Mutational analysis of a minibinder against a Flavobacterium branchiophilum sulfurtransferase

A tryptophan, flanked by leucines near the N-terminus, is the most distinctive residue of this site on the Flavobacterium branchiophilum sulfurtransferase. The binder is a two-helix protein of 67 residues. All structures and binding outcomes here come from calculation, and none is an experimental measurement.

Target sequence: MNLFIKISFWLLFLGCFQPANAQISKSNGSIKKAIQVQQTTFYVDVRSASEFAAGSVKGAVNIPLDQVASNINRFKNKKKIVVFCRSGNRSAKAIEILKQNGIQNATNGGSFQDVAASLGQ

Starting binder: SDGMRRFMRRLLERRRREIMRMQNMYIRVLSEAERRGASPEAIRRIERILYQLLSQYQTVQSLLAQL

Modelled complex:
Amino acid sequence: MNLFIKISFWLLFLGCFQPANAQISKSNGSIKKAIQVQQTTFYVDVRSASEFAAGSVKGAVNIPLDQVASNINRFKNKKKIVVFCRSGNRSAKAIEILKQNGIQNATNGGSFQDVAASLGQ
Amino acid sequence: SDGMRRFMRRLLERRRREIMRMQNMYIRVLSEAERRGASPEAIRRIERILYQLLSQYQTVQSLLAQL
């Protein structure tokens, strides 16, 4: 189905009666906590400081890839973490470093443009 | 077309903001209902609305990522 047709149908007809049947129905936490997590994701740009200064996701912090291992404490006690970079390669490496250091709630957001678009920026 | 894509992105972004406002409102409604000891049925009804809003948010995010 064409993406524009899918969006149009969802906005006009299906958005009002969307079933709560996805992965959400399997949640063991309260719905308040699930929505808090959705609204409070920790976004991390693992590009260089100069790349970050030239433009990034609003609200993100910059922790360059080569500094991730020495800054593990900054990732602790976060509900959800999205790591991104220019193309997804550095963020994939960052996720492996985080996983090796006990941080398992980080996902690869791809490029900073993709993450910014997902946030409506 | 690029113009249609930008238009659809703007509509989805507006819908996302609306969903978040409704989430915040119904969280307050749920918290008030819990505080006053509302029936389990009333609580479940409010929770169902919040689950629908969370599902709608995830759909908007998925559609935006495809644009």

In the starting model, the binder covers target Leu3, Phe4, Ile7, Trp10 and Leu11 on one helix. It also meets a second target helix that mixes hydrophobic Ile31 and Ile35 with polar Lys32, Gln38 and Gln39. Mutations are always in the binder. Each mutant is built on and compared with the baseline, the best design so far.

(1) R15Q with S31N leaves predicted binding essentially unchanged. Binder Arg15 lies against target Trp10 and Leu11, while the shorter glutamine meets Trp10 and Leu14. Binder Asn31 preserves the serine's hydrogen bond to target Lys32. Similar contacts replace the old ones, and the baseline stays.

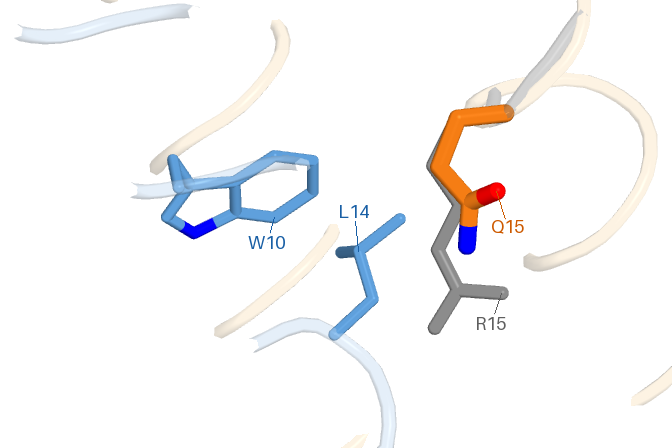
R15Q near target Trp10 and Leu14, with the old binder overlaid on the new pose (old side chain gray, new side chain orange, target residues blue). These views use one predicted model apiece and draw its polar contacts as dashes; some don't hold up in repeat predictions, and the text doesn't count them.

(2) E47N with Q58E is neither favored nor disfavored by the calculation. Shortening binder residue 47 removes most of its contact with target Ile31. Binder Gln58 only grazes target Ile24, whereas the glutamate hydrogen-bonds to target Asn77 in a shifted pose. Gains and losses may cancel, and neither mutation is kept.

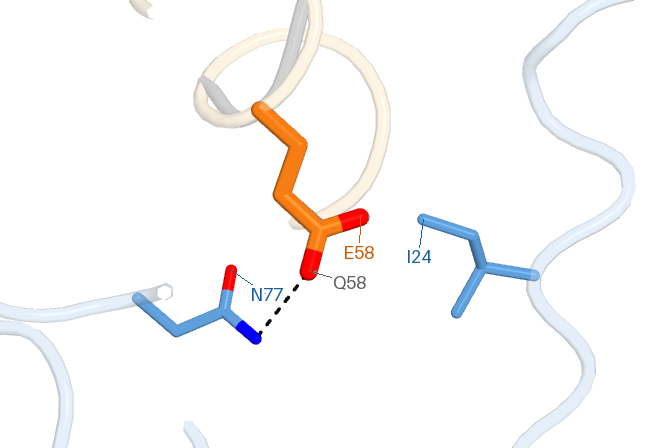
Q58E with target Ile24 and Asn77, the old binder superimposed on the new pose.

(3) With R9Y, I27M and Q56T, the modelled interaction stays about as strong. Binder position 9 has no stable target contact before or after, and Met27 covers target Lys32 and Ile35 as isoleucine does. The pose moves, and binder Thr56 stays on target Trp10 but lacks the glutamine's hydrogen bond to the target Gly15 backbone, which therefore seems dispensable. The baseline stands.

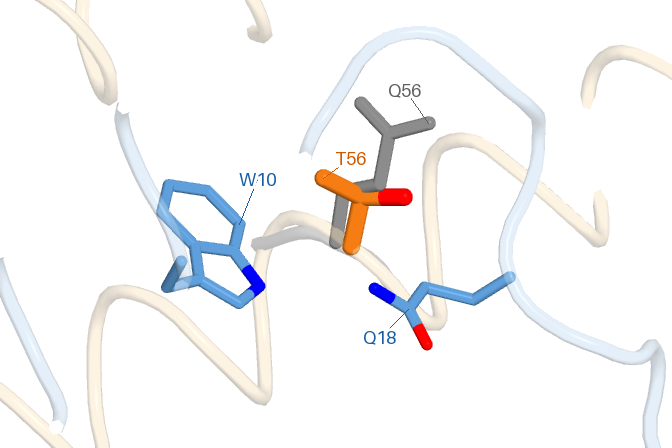
Q56T with target Trp10 and Gln18, the old binder superimposed on the new pose.

(4) Combining M8Q and Y51L makes little difference to predicted binding. In a shifted pose, binder Gln8 retains the methionine's contacts with target Phe4 and Ile7 and adds hydrogen bonds to target Ser8 and the Phe4 backbone. Binder Leu51 meets target Ile24 and Ile31, as tyrosine does, and also Ser27. New hydrogen bonds may merely repay the cost of removing an amide from water. The mutant is set aside.

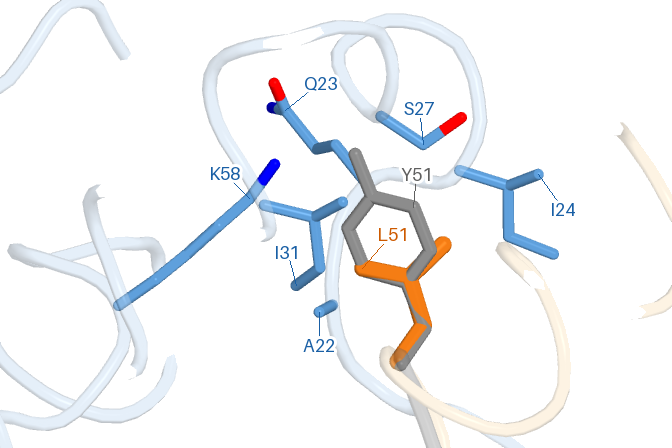
Y51L among target Ile24, Ser27 and Ile31, the old binder superimposed on the new pose.

(5) The mutant carrying E13D, Q23R and E34F is strongly disfavored by the calculation. It yields no reliable bound structure, so only the old contacts can be examined. Binder Glu13 has no lasting target contact, but Gln23 hydrogen-bonds to target Gln38 and Gln39, and Glu34 forms a salt bridge with target Lys32. Disrupting either polar pairing could account for the result. The baseline is retained.

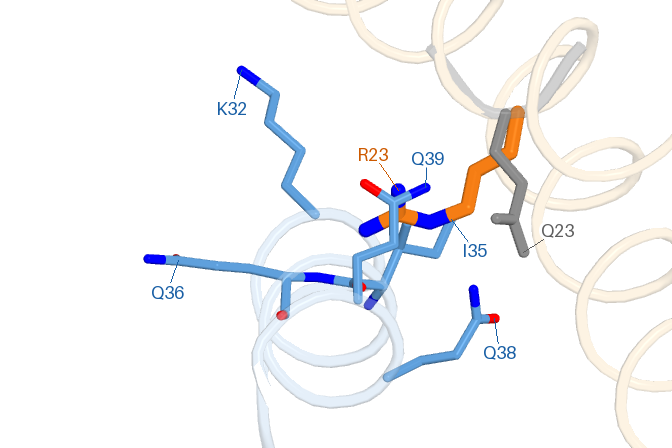
Q23R near target Ile35, Gln38 and Gln39, the mutant superimposed on the baseline pose.

(6) With R15Q and Y57W, the modelled interaction gets much stronger. Binder residue 15 moves from target Trp10 and Leu11 to Leu14. Binder Trp57 keeps the tyrosine's contact with target Gln38 and extends to Gly59, whose lack of a side chain lets a broad ring approach closely. The pose shifts, and binder Gln61 gains a hydrogen bond to that glycine's backbone. Mutant 1 contains R15Q and shows no gain, so Y57W is the likelier contributor, although it is never tested alone. Both mutations enter the baseline.

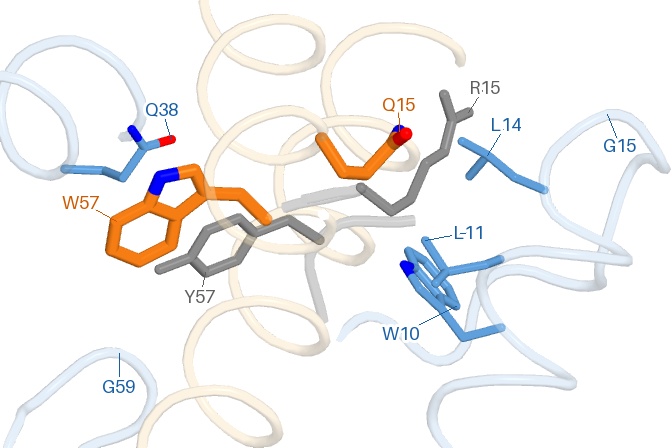
R15Q and Y57W with target Trp10, Leu11, Leu14, Gln38 and Gly59.

(7) Predicted binding is about the same after L11I and Q58M. Binder Ile11 takes over the leucine's hydrophobic contact with target Leu11. Binder Met58 remains against target Lys58 but gives up the glutamine's contact with target Ile24, and binder Trp57 leaves target Gly59. These small rearrangements appear tolerable, and the baseline does not change.

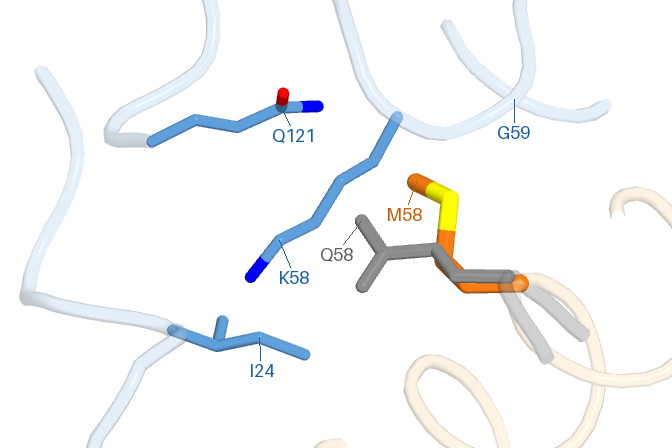
Q58M with target Ile24, Lys58 and Gly59.

(8) M4R together with L30Y sharply reduces predicted binding. Binder residues 4 and 30 still contact target Phe4 and Lys32, respectively, but binder Ile27 and Ser31 both lose their hold on that lysine. The larger tyrosine may displace it, and arginine brings a charge to a hydrophobic patch. The two effects cannot be separated, and both mutations are dropped.

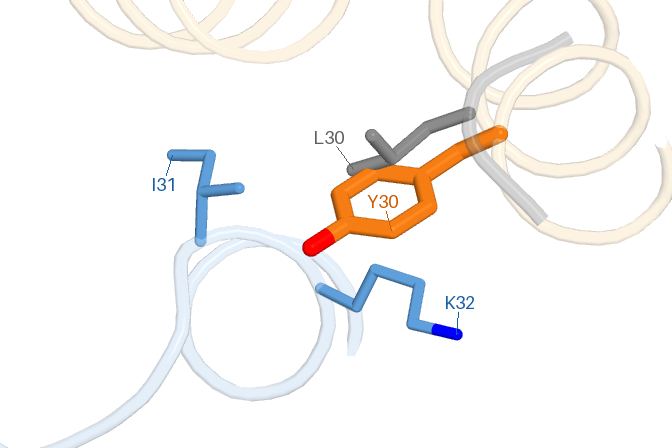
L30Y beside target Ile31 and Lys32.

(9) The calculation disfavors R5G with Q15H. Binder Arg5 rests against target Phe4, a contact that glycine all but eliminates. Binder His15 keeps the glutamine's contact with target Leu14 and adds Trp10. The lost packing and glycine's poor helix propensity plausibly outweigh that addition. The baseline stays.

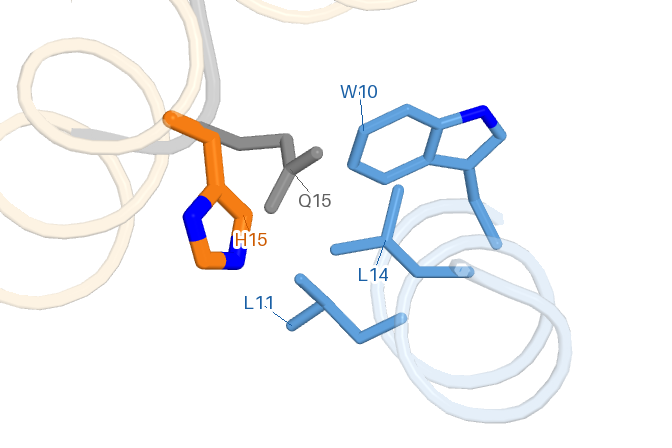
Q15H with target Trp10, Leu11 and Leu14.

(10) L11E and Q61S make the modelled interaction much weaker. Binder Glu11 still faces target Leu11, now placing a carboxylate on a hydrophobic surface where leucine and isoleucine are both accommodated. Binder Ser61 only brushes target Val61 and seems too short to make the glutamine's hydrogen bond to the target Gly59 backbone. Either change could be costly, and neither is kept.

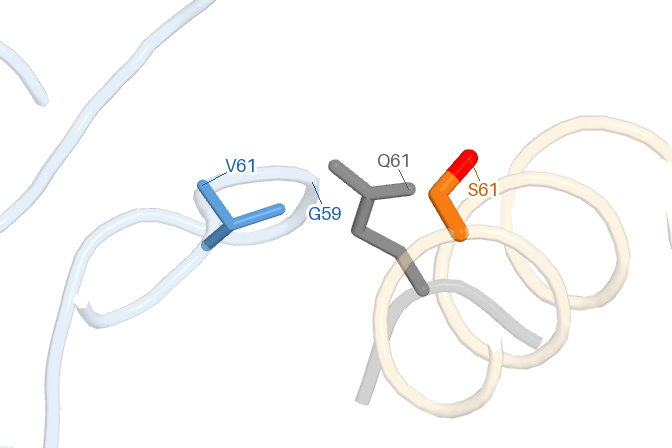
Q61S near target Gly59 and Val61.

(11) A large drop in predicted binding follows Q23M and Y51E. Binder Met23 still covers target Ile35 but cannot reproduce the glutamine's hydrogen bonds to target Gln38 and Gln39. Binder Glu51 replaces an aromatic ring with a charge against target Ile31. Hydrogen bonds from binder Asn24 to target Gln39 and from binder Gln61 to target Gly59 also vanish. Both side chains look mismatched to their surroundings, and the baseline stands.

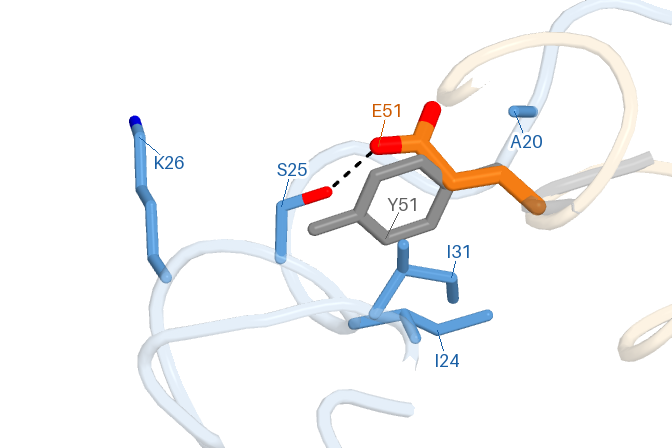
Y51E with target Ala20, Ile24 and Ile31.

(12) N24R with S55A is heavily disfavored by the calculation. Binder Arg24 hardly reaches target Gln39, with which asparagine forms a hydrogen bond. Binder position 55 is marginal to the interface as either serine or alanine. Binder Trp57 and Gln61 also leave target Gly59, so the cost may extend beyond the mutated sites. The mutant is discarded.

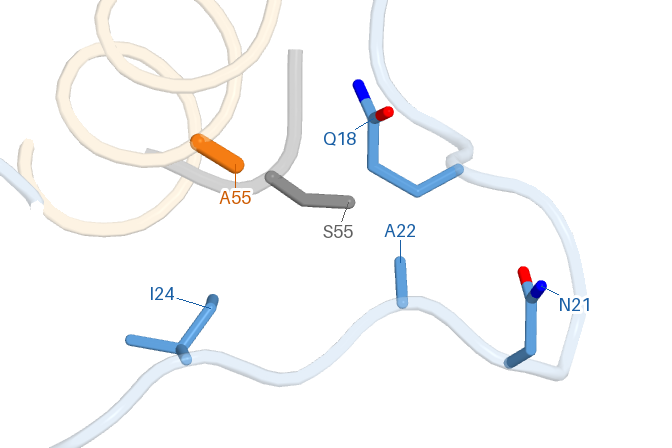
S55A near target Gln18, Asn21 and Ala22.

(13) For M20Q, Q56L and Q66L, predicted binding is greatly reduced. Binder residue 20 loses most of its packing against target Gln39, residue 56 leaves target Trp10, and residue 66 loses both its contact with target Leu3 and a hydrogen bond to target Lys6. The pose shifts, pulling binder Met4 and Met8 off target Phe4. The losses are too widespread to assign to one mutation, and the baseline is retained.

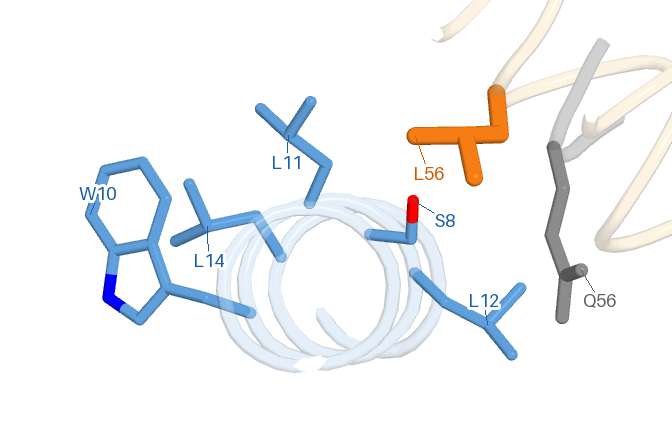
Q56L with target Trp10 and Leu12.

(14) The modelled interaction gets far weaker with M8L and Y51F. Binder Leu8 keeps the methionine's contacts with target Phe4 and Ile7, while binder Phe51 stays on target Ile31 and adds Ser27. These local contacts do not explain the result, especially as mutant 4 tolerates changes at both positions. Elsewhere, binder Trp57 and Gln61 again detach from target Gly59, which may matter more. Neither mutation is kept.

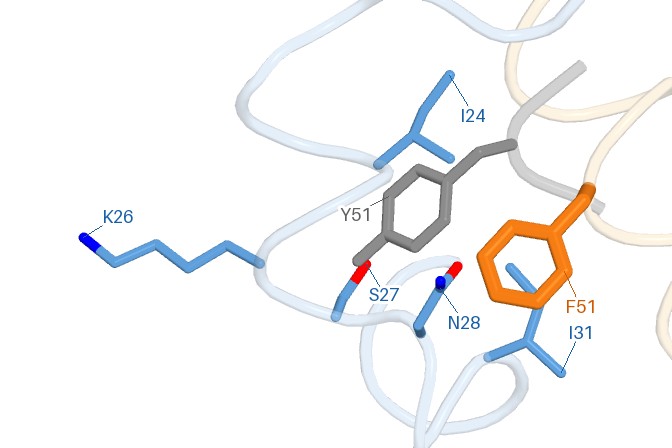
Y51F among target Ile24, Ser27 and Ile31.

(15) Y51L, Q58L and L63F together improve predicted binding. Binder Leu51 keeps target Ile31 and adds Ala20, while binder Leu58 stays on target Lys58 and loses Ile24. Binder Phe63 covers target Lys6, Ile7 and Trp10, as leucine does, and extends to Leu3. A larger ring plausibly fills this mostly hydrophobic surface better, though no mutant isolates it. The gain comes despite binder Trp57 losing target Gly59. All three mutations join the baseline.

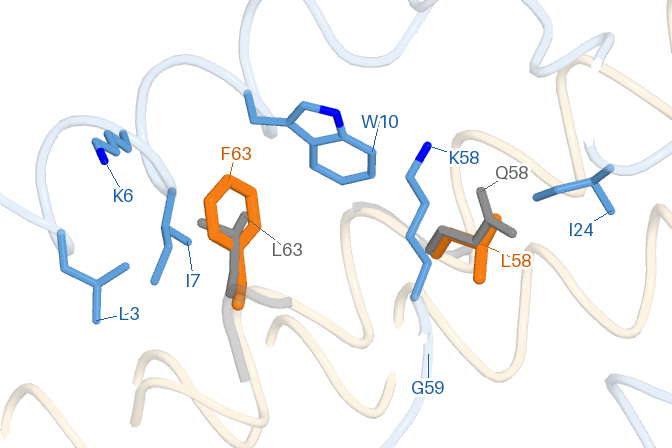
L63F and Q58L with target Leu3, Lys6, Ile7, Trp10 and Lys58.

(16) The calculation favors L54Y with V60I. Binder Leu54 contacts target Ile24 and Gln38, whereas the tyrosine spreads over Ile31, Ala34, Ile35 and Gln38, a helical face suited to a broad ring with a polar tip. Binder Ile60 offers target Trp10 slightly more hydrocarbon than valine does. Either may contribute, and the pair is carried into the baseline.

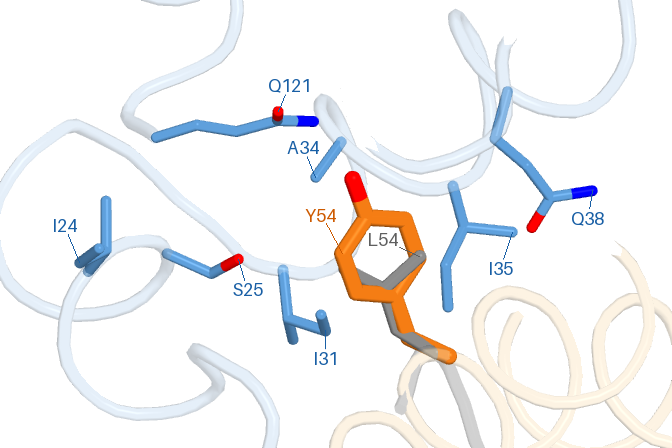
L54Y with target Ile24, Ile31, Ala34, Ile35 and Gln38.

(17) With T59F and A65V, the modelled interaction gets weaker. Binder Phe59 contacts target Trp10 and Pro19 but forfeits the threonine's hydrogen bond to target Gln18, and binder Gln56 comes off the tryptophan. Binder residue 65 moves from target Phe52 to Val61. The added bulk seems to displace existing contacts, and the baseline stays.

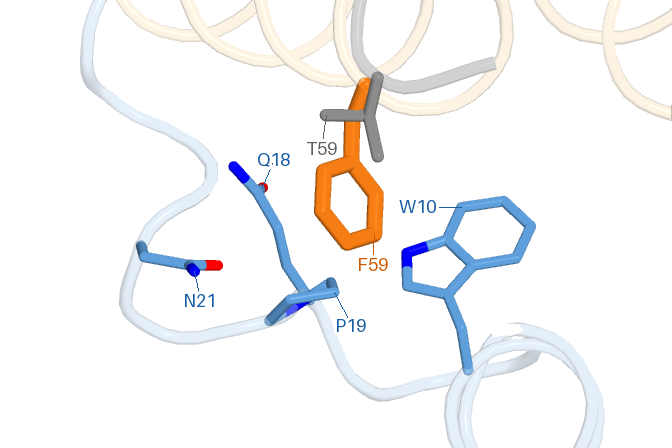
T59F with target Trp10, Gln18 and Pro19.

(18) E34W and I60F reduce predicted binding. Binder Trp34 abandons the glutamate's salt bridge with target Lys32 and finds no stable partner, and binder Leu30 also loses that lysine. Binder Phe60 contacts target Trp10, as isoleucine does, without reaching anything new. The missing charge pair is a plausible cause, consistent with mutant 5, but neither mutant isolates it. Both mutations are dropped.

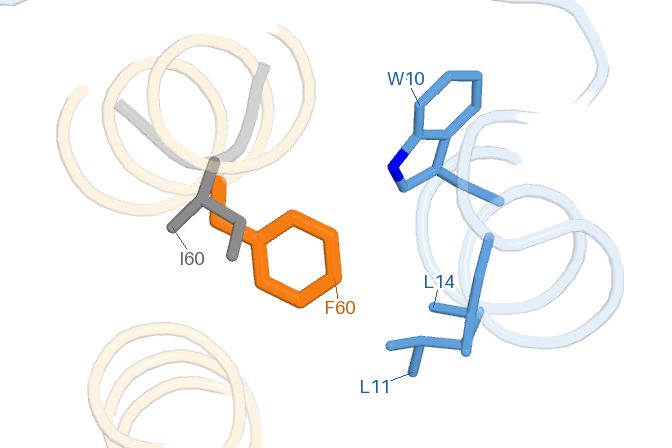
I60F with target Trp10, Leu11 and Leu14.

The best design overall is mutant 16, which carries R15Q, Y51L, L54Y, Y57W, Q58L, V60I and L63F. Its interface is modelled with confidence, and its predicted binding is greatly improved over the start.

Final binder: SDGMRRFMRRLLERQRREIMRMQNMYIRVLSEAERRGASPEAIRRIERILLQLYSQWLTIQSFLAQL

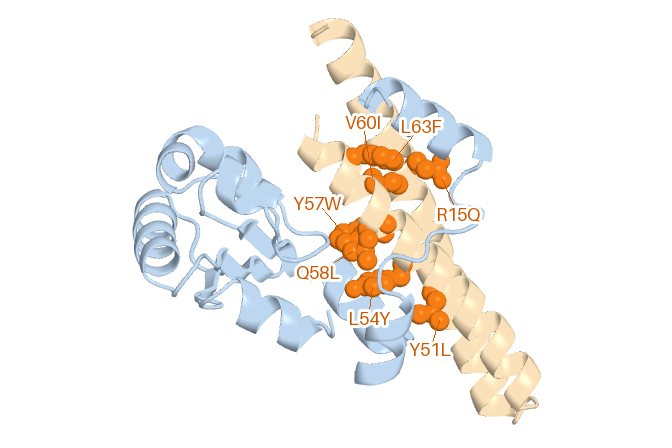
The final complex, with the target pale blue, the binder pale orange and side chains that differ from the start as orange spheres.

The predictions favor hydrophobic coverage of the target's first helix. Binder Met4 and Met8 cover target Phe4, an aliphatic residue at binder position 11 meets target Leu11, and binder Ile60 and Phe63 lie against target Trp10. On the second target helix, the favored designs place binder Leu51 on target Ile31 and a broad tyrosine at position 54, with binder Trp57 bridging toward target Gly59.

The calculations also favor keeping specific polar partners: binder Gln23 and Asn24 for target Gln38 and Gln39, binder Glu34 and a small hydrogen-bonding residue at 31 for target Lys32, binder Thr59 for target Gln18, and binder Gln61 for the target Gly59 backbone. Disfavored mutants tend to break these pairings, introduce charge at binder positions 4, 11 or 51, or add aromatic bulk at 30, 34, 59 or 60. Because mutations are always tested in combination, each single-position preference remains an inference.